# A minibinder against an Xre family transcriptional regulator

An isoleucine stands out among the glutamates on one helix of the target, a bacterial Xre family transcriptional regulator. A 94-residue minibinder lies across this mixed nonpolar and charged surface with its fourth and fifth helices. None of the binders described here has been made or assayed, and structures and binding effects alike are computed.

Target sequence: MSKKDLQKFGKRLKFLRLDKELTQLELAEILDMSPNFIGMIERGERNTTVENVFKIARALGIKPSNLFEEL

Starting binder: GTERVVRAVERAVREASSERVAAIFREAVDPRGDPDAAMARMAAEVGDARRVQRAVARALRRVARSPRGLSPEERARRREILRIFFLRLGERLQ

Predicted complex (target, then binder):
Amino acid sequence: MSKKDLQKFGKRLKFLRLDKELTQLELAEILDMSPNFIGMIERGERNTTVENVFKIARALGIKPSNLFEEL
Amino acid sequence: GTERVVRAVERAVREASSERVAAIFREAVDPRGDPDAAMARMAAEVGDARRVQRAVARALRRVARSPRGLSPEERARRREILRIFFLRLGERLQ
């Protein structure tokens, strides 16, 4: 996954998290992840697994495909 | 104990949804209860789930920002409650 792709994914995740009015800490607690890891993903600094994509989608009440849509 | 966390969330759920859904939340966090059965009933009764989810998150933030903060037990209860409303409830509403 390119740096540009990671940045697009991270920006989409941040938008969707903020739409739910969740902090990074709260989303991390829902997902059993560290807040640091959520922050790194949102900034495009870290890749994540397909498993984590599905967990994130469930926590946000969205389809996994929504995480790959452009803002 | 963790009763102040549970009471704050119960109040938020009552205001955002109903007395019935607030009672179901109490059952969902009761260690002697059946959480799967409670979650199924909550999904059927909750109404505006996004309104409830926002109210719960706000209530948990308010308790966490209190002068004494949260004990380890209260932090664990917060995690459980966030999972109830955002993970478990969300899965049943999909």

Each variant is built on the baseline, the best design up to that point, and compared with it. All substitutions are in the binder.

## Helix 5 and its neighbours

The first variant combines Asp48Leu and Glu91Ala. Asp48 lies in a loop with no lasting target contact, while Glu91, on helix 5, packs against target Arg58 and forms a salt bridge with it. The pair is predicted to weaken binding greatly, and no reliable binding geometry emerges. Loss of the salt bridge is a plausible cause, but the loop substitution may also contribute.

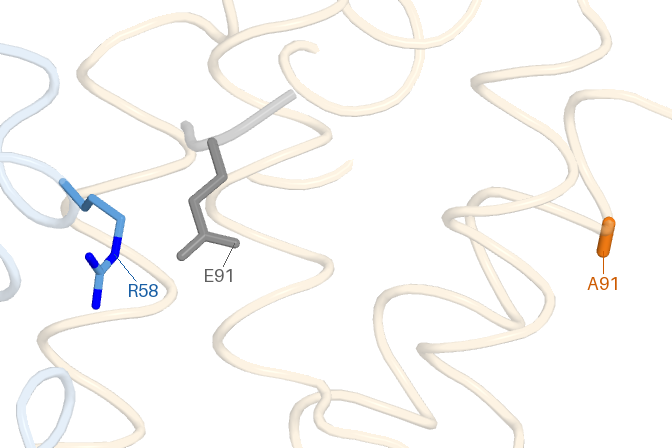
Glu91Ala near target Arg58, with the variant laid onto the earlier pose, the old side chain in gray, the new one in orange and the target residue in blue. These views use one predicted model apiece and draw its polar contacts as dashes; the text counts only contacts that most of the models share.

Leu82Asn replaces a helix 5 leucine that rests against target Glu26 and the isoleucine, Ile30. The result is probably a far worse binder, with no dependable placement in the model. Asparagine is polar and a poorer helix former, so it may compromise both the nonpolar contact and the helix that presents it.

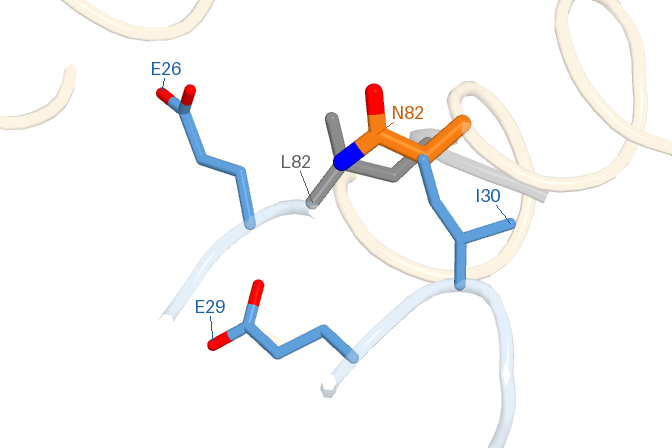
Leu82Asn beside target Glu26, Glu29 and Ile30.

Ala57Phe comes together with Arg79Asn. Ala57, on helix 4, just grazes target Leu22 and Glu26, and Arg79, on helix 5, lies against target Glu29. Under these substitutions, predicted affinity falls sharply, and the binder's position becomes uncertain. The ring may be too bulky, or the asparagine too short to reach its partner, but the two effects cannot be separated.

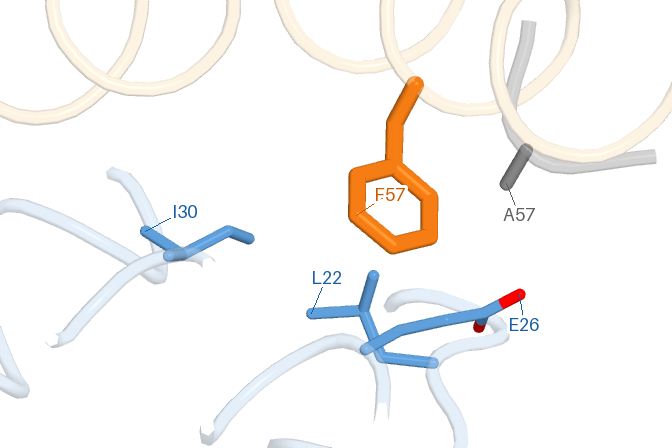
Ala57Phe beside target Leu22, Glu26 and Ile30.

## Behind the interface: helix 1

Val9Ala trims a helix 1 residue that has no regular contact with the target. Carrying it, the binder is expected to be severely impaired relative to the baseline, which is still the starting design. No well-defined complex is found, and interface contacts do not explain why. The valine may support the binder's own fold.

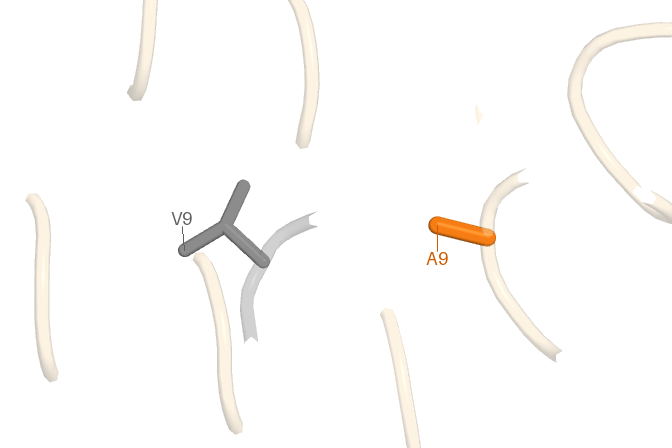
Val9Ala, with the variant laid onto the earlier pose and no target residue near enough to draw.

## Helix 5 from target Ile30 to Gly61

Phe86Trp enlarges a helix 5 ring that sits on target Leu22 and Ile30. The modelled binder is likely tighter, and it becomes the baseline. Tryptophan touches the same two residues, so any advantage may come from its broader ring covering them more fully.

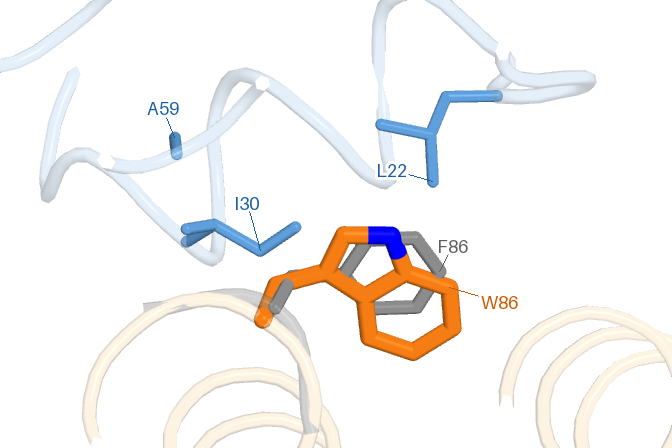
Phe86Trp beside target Leu22, Ile30 and Ala59.

Leu82Arg puts a charge in place of the leucine, which now touches target Glu26, Glu29 and Ile30. It is predicted to weaken binding greatly and gives no trustworthy arrangement of the two chains. Despite the nearby glutamates, the position seems to suit a compact nonpolar side chain better than a long cationic one.

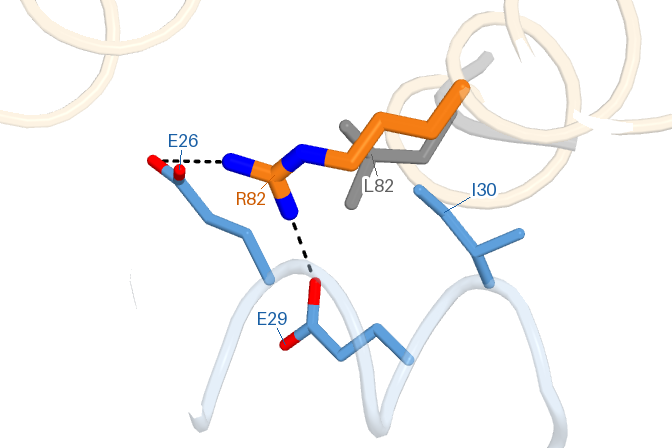
Leu82Arg beside target Glu26, Glu29 and Ile30.

Gly90Asn adds a side chain late in helix 5, where glycine makes no sustained target contact. By prediction, this is probably a much better binder, and it joins Trp86 in the baseline. Asn90 hydrogen-bonds to the backbone of target Ala59 and packs against target Gly61. Its amide plausibly anchors the binder at the end of a target helix, where backbone carbonyls often lack partners.

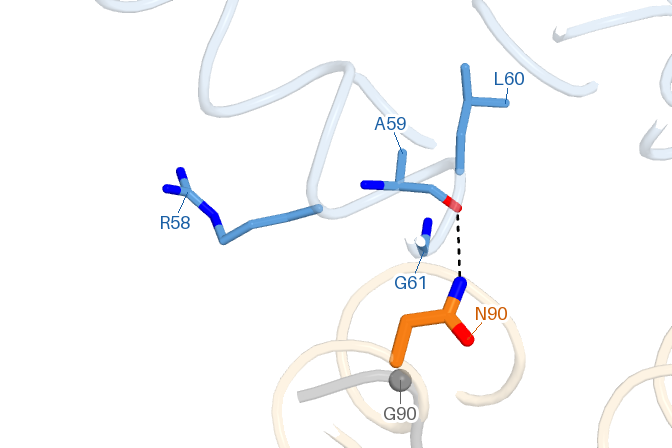
Gly90Asn beside target Arg58, Ala59, Leu60 and Gly61.

## Contacts with the target backbone

Arg61Glu reverses a charge on helix 4, where the arginine hydrogen-bonds to the backbone of target Glu21 and forms a salt bridge with target Glu26. Under this substitution, computed affinity drops steeply, and the binder cannot be placed with confidence. Glutamate cannot donate that hydrogen bond and probably repels the target's acidic side chains.

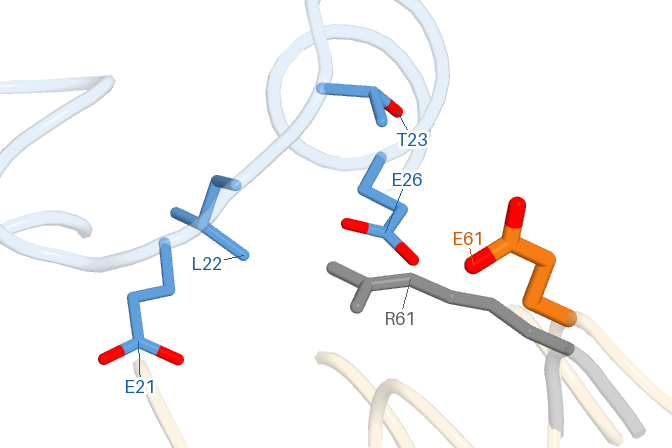
Arg61Glu beside target Glu21, Leu22, Thr23 and Glu26.

Asn90Ser shortens the side chain that meets target Ala59 and Gly61. With serine, the binder is predicted to be strongly impaired relative to the baseline. Ser90 only brushes target Arg58 and Ala59, which suggests that it is too short to make the backbone hydrogen bond. Elsewhere, binder Arg50 loses its bond to the backbone of target Asp19 and settles against target Lys20.

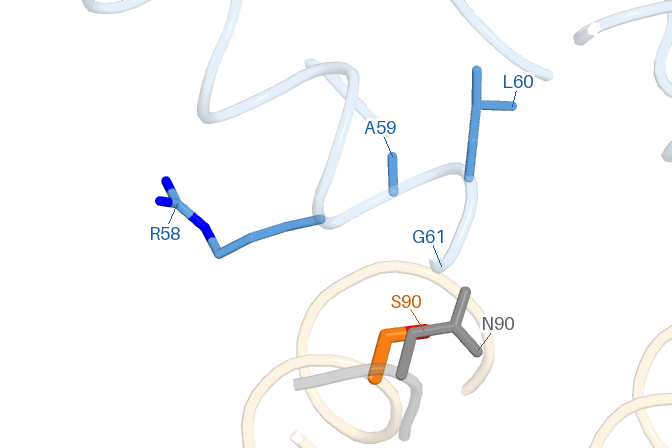
Asn90Ser beside target Arg58, Ala59, Leu60 and Gly61.

## Around target Glu21, Glu26 and Glu29

Ala57Leu is paired with Arg78Lys. In the baseline, Ala57 scarcely reaches target Glu26, and Arg78, on helix 5, forms a salt bridge with target Glu29. The computed complex is likely tighter, and both substitutions are carried forward.

Leu57 packs against target Leu22 and Glu26, while Lys78 keeps the salt bridge. Binder Leu87 gains contact with target Ala59, and binder Leu82 loses its packing on target Glu26 and Ile30. Leucine may fill a gap that phenylalanine would crowd, although neither is examined alone and Lys78 may share the credit.

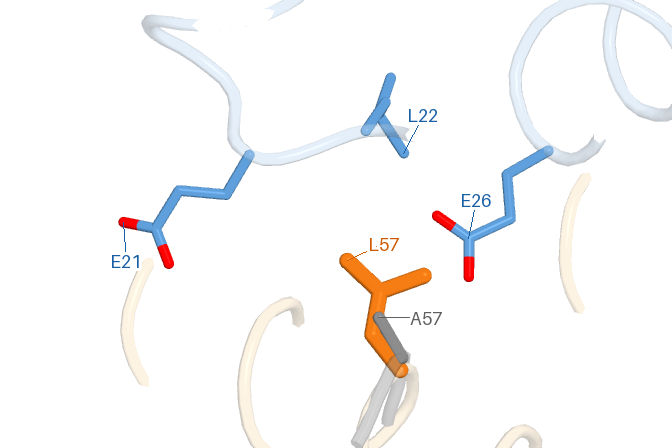
Ala57Leu beside target Glu21, Leu22 and Glu26.

Arg54Tyr and Asn90Trp introduce two aromatic side chains. Arg54, on helix 4, leans on target Glu21, and Asn90 holds its contacts with target Ala59 and Gly61. Together they are predicted to weaken binding greatly. Tyr54 still packs against target Glu21, whereas Trp90 finds no stable contact. This points toward position 90, though removing a positive charge near a target glutamate could also be costly.

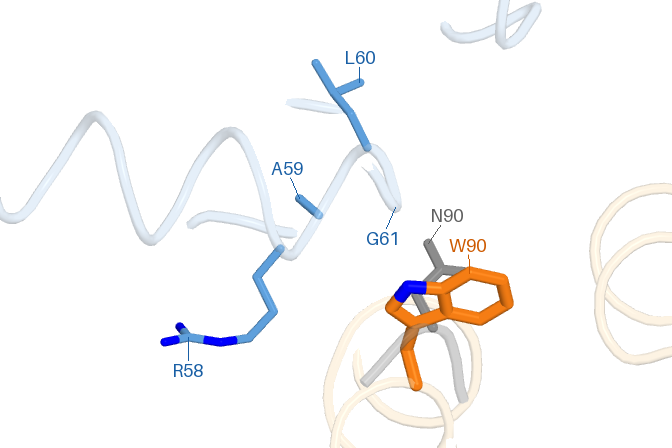
Asn90Trp beside target Arg58, Ala59, Leu60 and Gly61.

Arg61Lys keeps the charge of the residue that links the target's Glu21 backbone and Glu26 side chain. In the model, this is probably a far worse binder. Lys61 retains the salt bridge but loses the backbone hydrogen bond. New contacts do not compensate: binder Arg50 pairs with target Asp19, and binder Leu57 and Arg58 engage target Glu21. Charge alone thus seems insufficient, probably because it takes arginine's broad guanidinium group to serve both partners at once.

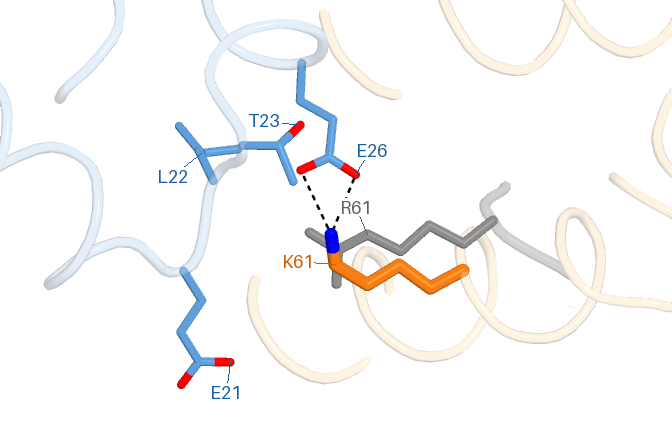
Arg61Lys beside target Glu21, Leu22, Thr23 and Glu26.

## The faces of helix 5

Trp86Phe restores the original ring at the position that covers target Leu22 and Ile30. Under this substitution, predicted affinity holds roughly steady, and the baseline keeps tryptophan. Phenylalanine packs against the same pair. Tryptophan's earlier advantage may depend on the rest of the interface, which has since changed, but the contacts do not show how.

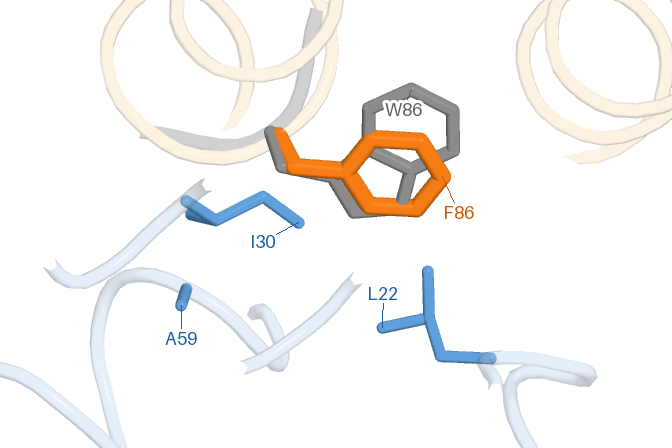
Trp86Phe beside target Leu22, Ile30 and Ala59.

Asn90Gln adds one methylene to the side chain that bonds to target Ala59 and rests on target Gly61. Carrying it, the binder is expected to be impaired, though less severely than with serine. Gln90 only skims target Lys20 and the stretch from Arg58 to Gly61, while binder Leu82 regains contact with target Glu26. The extra length probably puts the amide out of register with the backbone.

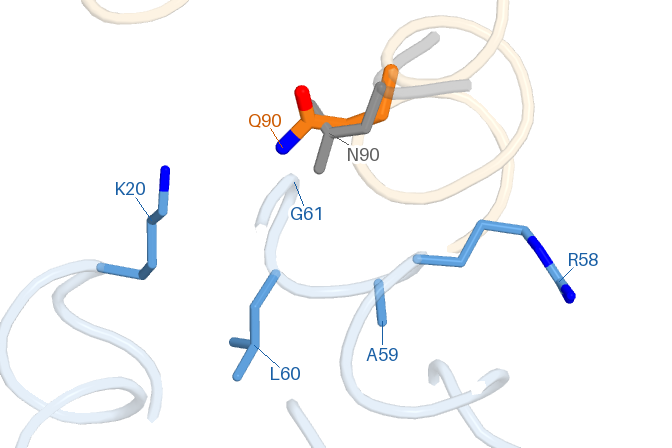
Asn90Gln beside target Lys20, Arg58, Ala59, Leu60 and Gly61.

Leu82Tyr replaces a leucine that, in this baseline, packs only against target Glu29. The modelled binder is likely much looser. Tyr82 reaches both Glu29 and Ile30 of the target, and binder Gln94 gains a hydrogen bond to the backbone of target Ile62. However, binder Arg79 leaves target Glu29, and binder Arg83 loses both its bond to that residue's backbone and its packing on target Ile30. The ring appears to win its contact by displacing its neighbours.

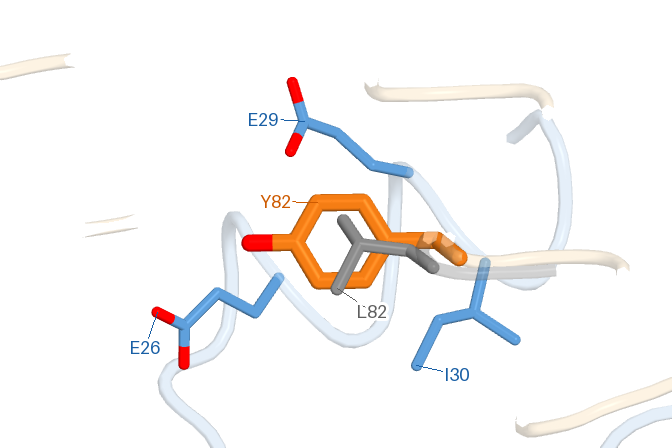
Leu82Tyr beside target Glu26, Glu29 and Ile30.

Arg88Glu reverses the charge of a helix 5 residue with no persistent target contact. It is predicted to leave binding about the same and is not carried forward. Glu88 also stays clear of the target, which probably explains the tolerance. Elsewhere, binder Arg50 trades a close approach to the like charge of target Lys20 for a hydrogen bond to that residue's backbone.

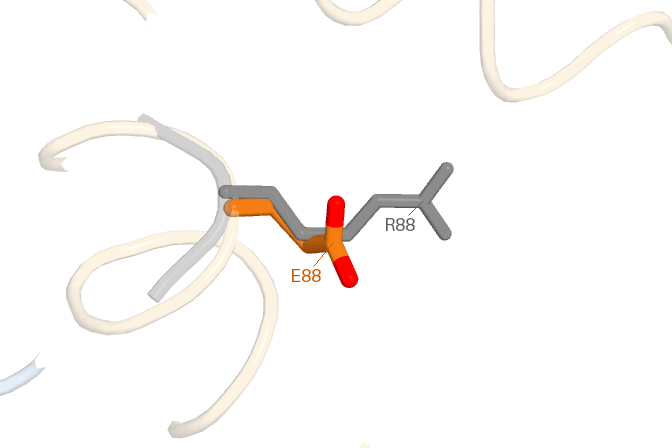
Arg88Glu, with no target residue near enough to draw.

## The interface as a whole

The best design carries Ala57Leu, Arg78Lys, Phe86Trp and Gly90Asn. It is predicted to bind far better than the starting design, and its interface is modelled with confidence.

Final binder: GTERVVRAVERAVREASSERVAAIFREAVDPRGDPDAAMARMAAEVGDARRVQRAVLRALRRVARSPRGLSPEERARKREILRIFWLRLNERLQ

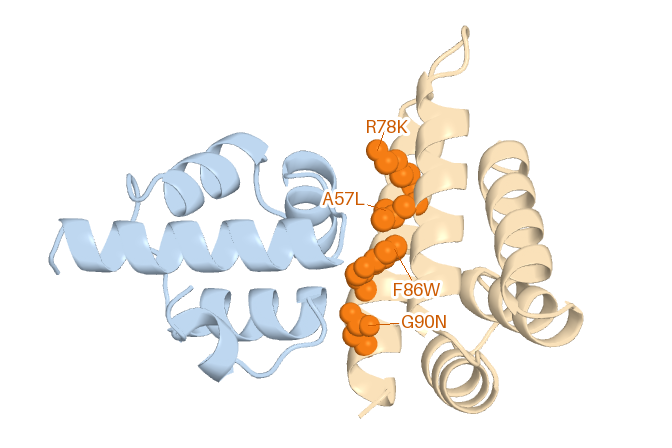
The whole final complex, with the target in pale blue, the binder in pale orange and the side chains that differ from the start as orange spheres.

The predictions favor nonpolar cover for target Leu22 and Ile30. An aromatic ring at binder position 86 provides it, with tryptophan and phenylalanine about equal in the final setting. Binder Leu57 and Leu87 flank the ring, although the benefit of Leu57 is seen only together with Lys78. At position 82, leucine is preferred to asparagine, arginine and tyrosine.

Around this patch, the predictions favor polar side chains that fit the target backbone precisely. Binder position 61 calls for arginine, which reaches both the backbone of target Glu21 and the carboxylate of target Glu26. Position 90 calls for asparagine, which reaches the backbone of target Ala59. Binder Arg50, Lys78 and Arg83 add salt bridges to target Glu21, Glu29 and Asp32, respectively.

The changes to avoid, on these predictions, are a negative charge at position 61, a shorter or longer side chain at 90, and trimming Val9, remote as it is from the target. Even the conservative exchanges Arg61Lys and Asn90Gln are disfavored, and each gives up a hydrogen bond to the target backbone.